The target is arsenate reductase.

Target sequence: MSTDNHWATDACTLPSEQQPLREAEFAELFAASLRSVERVAPTRLRLLLDASARAETVRLTEAESSCCSFFTFTIGEAAPGRIGVDIAVPRAQVPVLDGLARQASALVRP

Starting nanobody, numbered sequentially along the chain: EVQLVESGGGLVQPGGSLTLSCAASGFTFSIHIMAWYRQAPGKKRELVAGVSSLGITVYMDSVKGRFTISRDNAKNSVYLQMNSLRAEDTAVYYCAAFERYSLKHAYWGQGTLVTVSS

Structure prediction before any mutation:
Amino acid sequence: MSTDNHWATDACTLPSEQQPLREAEFAELFAASLRSVERVAPTRLRLLLDASARAETVRLTEAESSCCSFFTFTIGEAAPGRIGVDIAVPRAQVPVLDGLARQASALVRP
Amino acid sequence: EVQLVESGGGLVQPGGSLTLSCAASGFTFSIHIMAWYRQAPGKKRELVAGVSSLGITVYMDSVKGRFTISRDNAKNSVYLQMNSLRAEDTAVYYCAAFERYSLKHAYWGQGTLVTVSS
């Protein structure tokens, strides 16, 4: 049975054949800088990243919000040397958030 | 003027190998996501492999382990090493460049034909 982990969706303005490339951009950010992943609710995911990733995180989340308006990204300071990213979606997009959470969990740096 | 020029296509037997190359000009190569797409007759164009500006790669499932995408920012070039080729890999292969974080502003090459036939 196929286990494709593609979370990007046709509900966004990004063409479906380009969605794996956006997933690669998030993979790059997570592999470099992601420190923890917490599912705080079915519709809410919280990420902790290195503070050095702030500029890239802002640019990528703004790009994703502009094509997928159902994402709400909130970025702020979480702890010394860390930034927090809170990700919220409507209930209808929980499967999308599930995919993003799986990608993040696979790439978090211990 | 932006140009993406593919080369390296041809006729190859099943199990064989080919290397596709794409030379780019007219844009800032190092900050673009580069990709190979393919289109077989009567089929939709599909992503084969992609490489982000910082080197993260993605592959379609059917080519994982057989194909390798790579980029050389000094030569403004992207490559696709294709090994263990199968008849279903027959298609026109296109080089594409996508602006980082946008993915809406794509440049496309003219394509190079790969035919896998015994």

Every structure and every judgement of binding here comes from prediction rather than measurement.

## Variant 1: L103W

With L103W, in the binder's CDR3, predicted affinity is lower than for the starting design. The leucine rests against target L14, L21 and R22, whereas the tryptophan variant cannot be placed reliably. The larger ring may not fit this space.

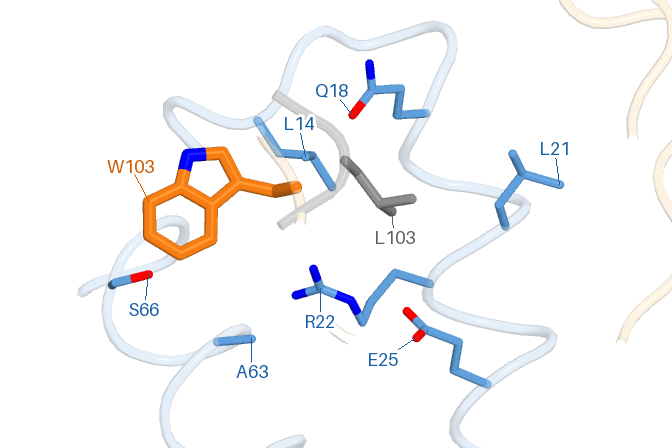
L103W near target L14, L21 and R22, with the old side chain gray, the new one orange and target residues blue. Here and below, any dashes link polar atoms that lie close in one sampled model; a bond that most other predictions lack is treated as absent in the text.

## Variant 2: Y101L

The CDR3 change Y101L is neutral in the prediction, so the starting design remains the current lead. Leucine keeps the backbone hydrogen bonds to target R22 and E25 and the packing against R59 and L60. The tyrosine's hydrogen bond to target E56 and its packing against E25 are lost, apparently at little cost.

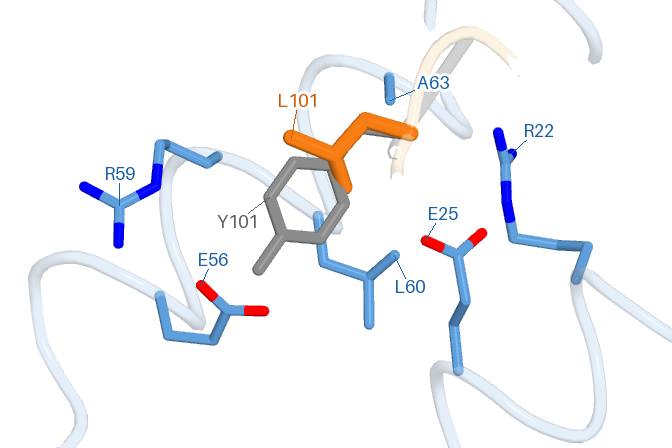
Y101L with target R22, E25, E56, R59 and L60.

## Variant 3: F98P

F98P, also in CDR3, comes out far behind in the prediction. The phenylalanine lies against target Q18 and L21, and with proline no dependable complex emerges. Proline both removes hydrophobic bulk and constrains the backbone, and either could be responsible.

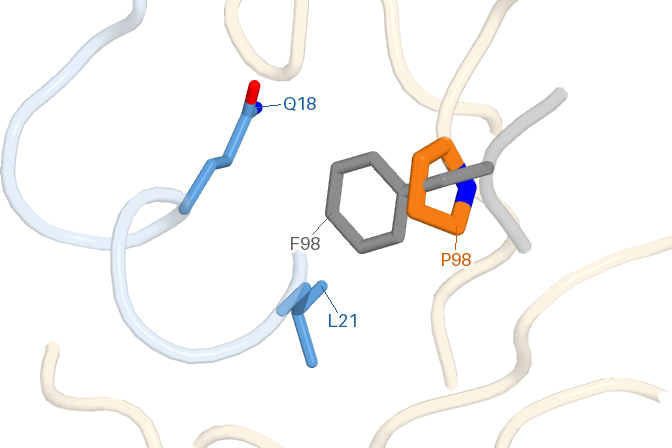
F98P laid onto the earlier pose, beside target Q18 and L21.

## Variant 4: H105P

The predicted effect of H105P is strongly negative. This CDR3 histidine has no lasting contact with the target, and the variant's position is uncertain, so contacts do not explain the result. Proline may distort the loop that presents the neighbouring interface residues.

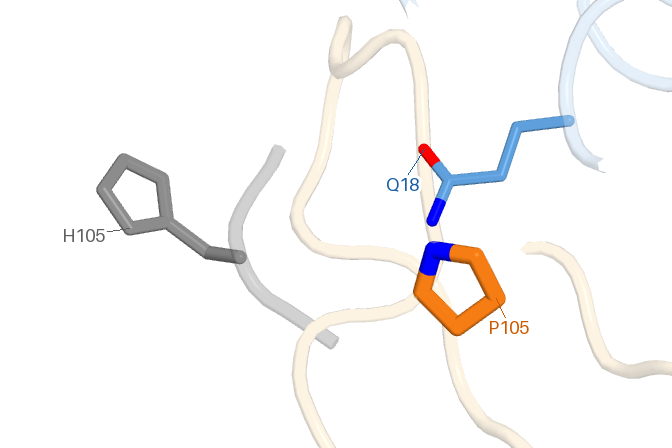
H105P laid onto the earlier pose, near target Q18.

## Variant 5: Y101I

Y101I scores level with the current lead and is not kept. Like leucine, isoleucine preserves the backbone hydrogen bonds to target R22 and E25 and sits against R59 and L60. An aliphatic side chain thus seems sufficient here.

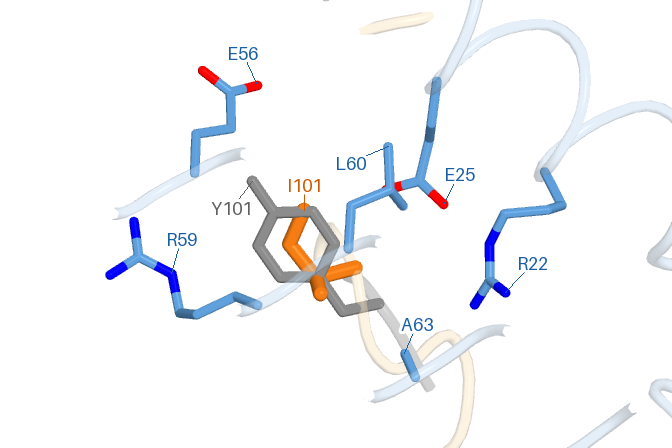
Y101I with target R22, E25, E56, R59 and L60.

## Variant 6: F98L

Predicted affinity is essentially unchanged by F98L, and F98 stays. Leucine covers target Q18 and L21 as phenylalanine does, which suggests that hydrophobic bulk matters more than aromaticity at this position.

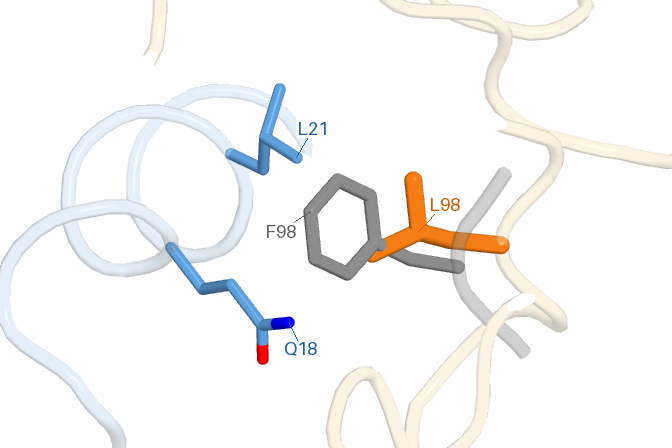
F98L beside target Q18 and L21.

## Variant 7: R100N

R100N, in CDR3, scores below the current lead. The arginine forms a salt bridge with target E56, while the asparagine variant finds no convincing binding mode. A shorter, neutral side chain cannot supply that charge pair, which probably accounts for the loss.

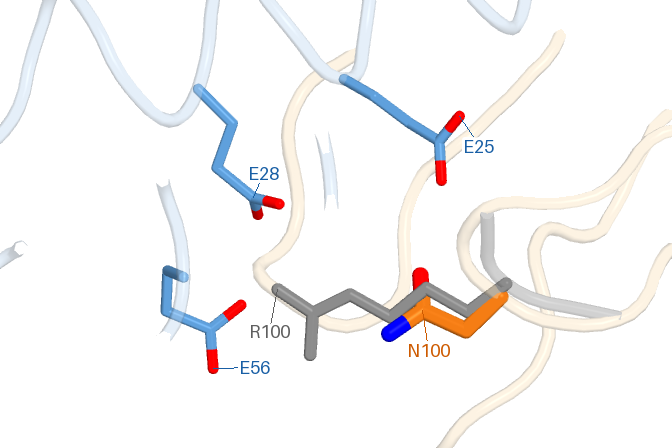
R100N laid onto the earlier pose, with target E25, E28 and E56.

## Variant 8: L103D

L103D makes no clear difference to the prediction and is set aside. The leucine's packing against target L14, L21 and R22 gives way to a glancing contact between aspartate and target S66. The contacts do not explain why this is tolerated.

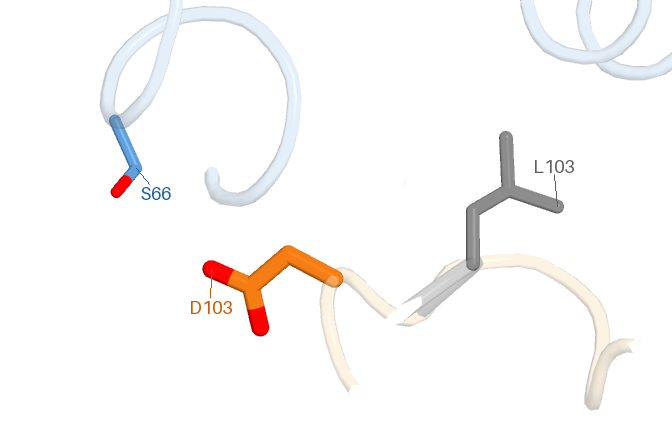
L103D near target S66, with the old binder laid onto the new pose.

## Variant 9: Y101E

For Y101E, the predicted effect is negative. The tyrosine engages target R22, E25, E56, R59 and L60, but the glutamate variant has no well-defined placement. Since leucine and isoleucine are tolerated, the likely difficulty is a negative charge near target E25, E56 and the nonpolar L60.

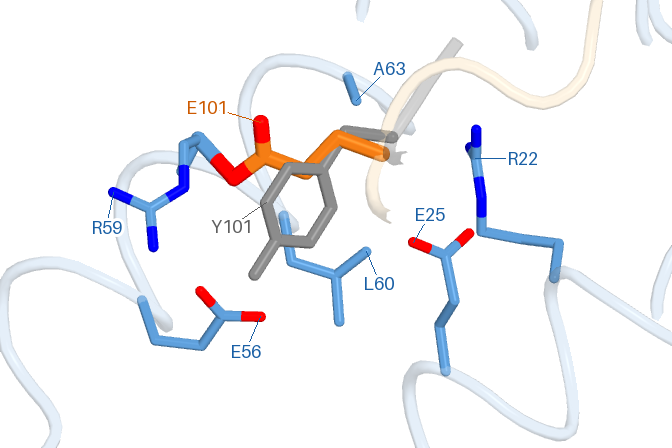
Y101E with target R22, E25, E56, R59 and L60.

## Variant 10: K104F

K104F, in CDR3, comes out ahead in the prediction and becomes the current lead. Lysine offers a hydrogen bond to target T13, whereas phenylalanine lies across T13, L14, P15 and C67. Covering this largely nonpolar patch appears to be worth more than the polar contact it replaces.

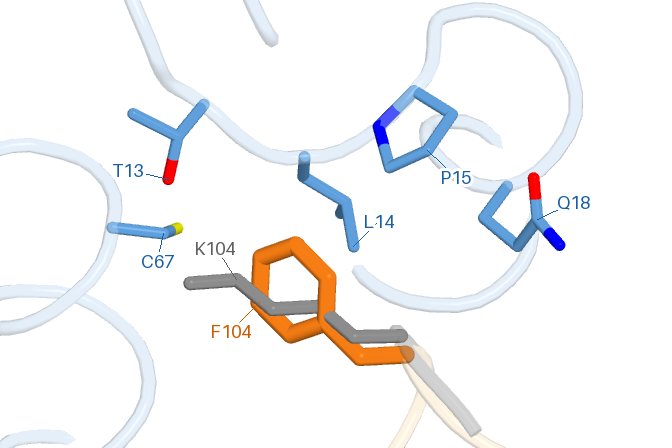
K104F with target T13, L14, P15 and C67.

## Variant 11: S53R

Adding S53R in CDR2 gives higher predicted affinity, and the current lead becomes S53R/K104F. The serine's hydrogen bond to target E28 is exchanged for a salt bridge with target E56, plausibly because arginine has both the reach and the charge. Binder Y101 and L103 lose their packing against target E25, a cost the new pairing seems to outweigh.

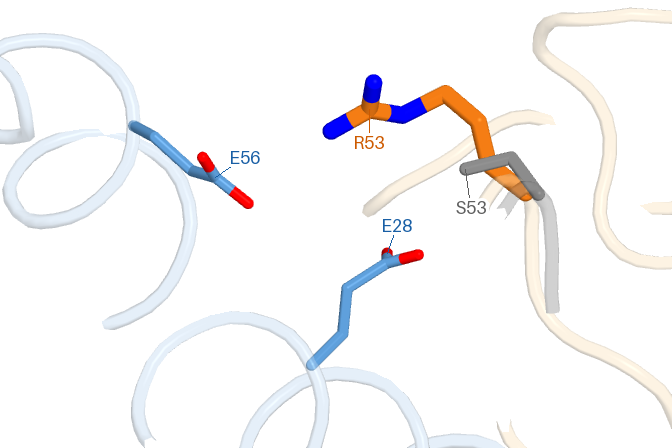
S53R with target E28 and E56.

## Variant 12: F104Y

F104Y scores about the same as the current lead, which retains F104. Tyrosine still lies against target T13, L14 and P15 and adds hydrogen bonds to T13 and the L14 backbone, but it loses the contact with C67. The polar gains may simply offset the lost packing.

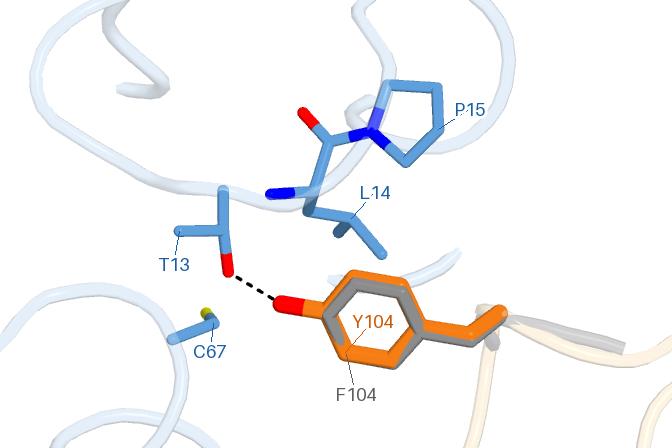
F104Y with target T13, L14, P15 and C67.

## Variant 13: R53Y

R53Y falls behind in the prediction. The salt bridge to target E56 disappears, and tyrosine instead leans on target E28 and forms a backbone hydrogen bond to it. Binder Y101 and L103 regain their packing against target E25 without making up the difference, which supports the value of the charge pair.

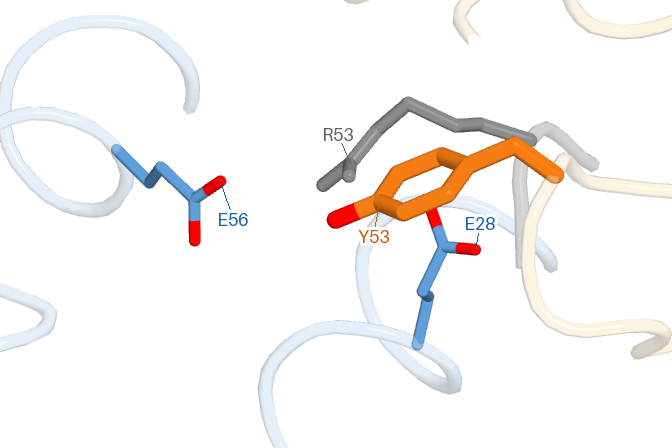
R53Y with target E28 and E56.

## Variant 14: S52T

The CDR2 change S52T has a positive predicted effect and joins S53R/K104F in the current lead. Threonine keeps the serine's hydrogen bond to target E28 and also meets A24, probably through its extra methyl group. Binder Y101 recovers its packing against target E25, which may contribute as well.

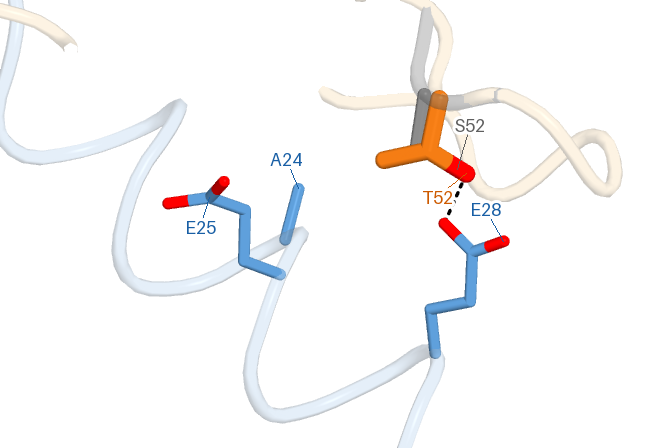
S52T with target A24, E25 and E28.

## Variant 15: F104S

Predicted affinity is lower with F104S. In place of a ring spanning target T13, L14, P15 and C67, serine only grazes Q18, and binder L103 loses its packing against that same glutamine. A small polar side chain seems unable to cover the patch.

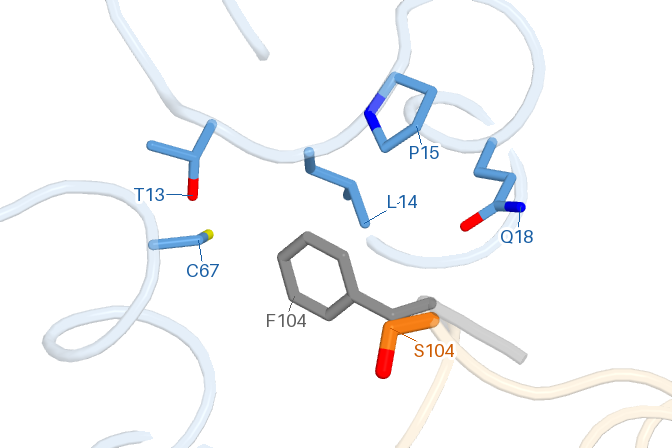
F104S with target T13, L14, P15, Q18 and C67.

## Variant 16: F98P

Made this time on S52T/S53R/K104F, F98P scores far below the current lead. Proline still touches target L21 but no longer reaches Q18. Elsewhere, binder R53 loses its salt bridge to target E56, and binder Y101 and L103 lose their packing against target E25 and Q18, respectively. Such scattered losses suggest a shift in CDR3 or in the seating of the whole nanobody.

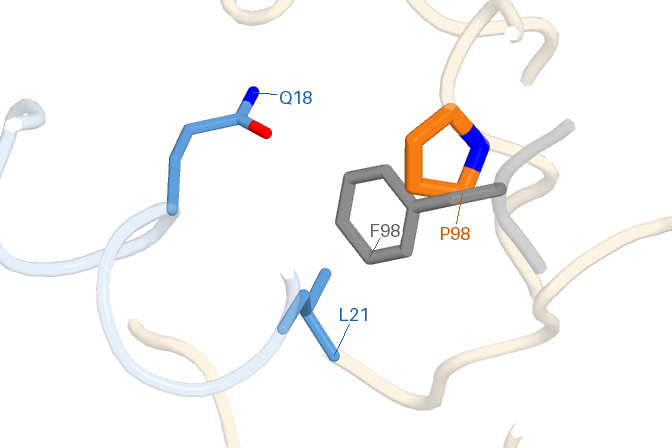
F98P beside target Q18 and L21.

## Variant 17: L103Q

L103Q comes out behind in the prediction. Glutamine keeps the contact with target L14 and the backbone hydrogen bond to Q18, and adds hydrogen bonds to T13 and the L14 backbone. However, it gives up packing against target Q18, L21 and R22, while binder F104 loses target T13, L14 and C67. Because aspartate is tolerated here in the K104 background, the cause may be disturbance of F104 more than polarity itself.

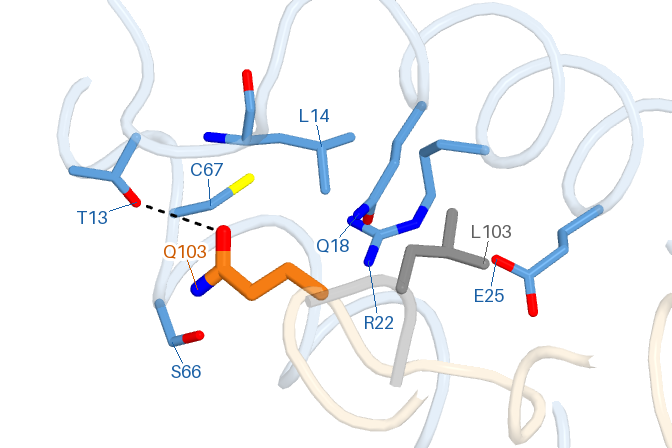
L103Q with target T13, L14, Q18, R22 and C67.

## The resulting design

The best design overall is S52T/S53R/K104F. It scores far above the start, and its interface is predicted with moderate confidence.

Final sequence: EVQLVESGGGLVQPGGSLTLSCAASGFTFSIHIMAWYRQAPGKKRELVAGVTRLGITVYMDSVKGRFTISRDNAKNSVYLQMNSLRAEDTAVYYCAAFERYSLFHAYWGQGTLVTVSS

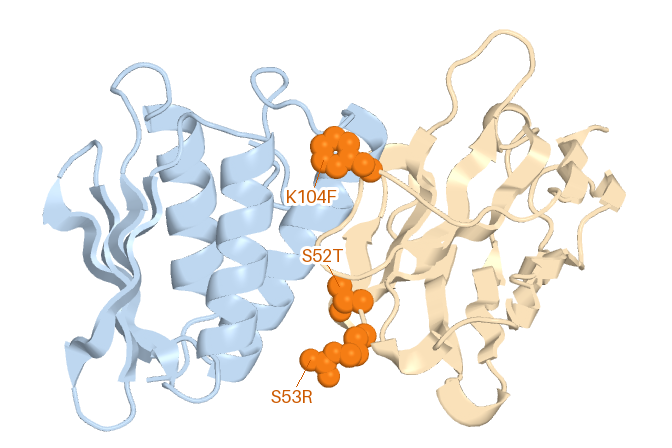
The final complex, with the target pale blue, the binder pale orange and the side chains changed by S52T/S53R/K104F as orange spheres.

The predictions favor a binder that combines hydrophobic packing from CDR3 with positive charge directed at target E56. On the binder, this means arginine at positions 53 and 100, phenylalanine or tyrosine at 104 over the target's T13 to P15 loop, and phenylalanine or leucine at 98 against target Q18 and L21. Tyrosine, leucine or isoleucine serves at 101 beside target R59 and L60, and threonine at 52 engages both target A24 and E28. Leucine remains a sound choice at 103, although aspartate matches it in the starting background.

The predictions weigh most heavily against proline at binder positions 98 and 105. They also disfavor neutral replacements for either arginine, glutamate at 101, tryptophan or glutamine at 103, and serine or lysine at 104.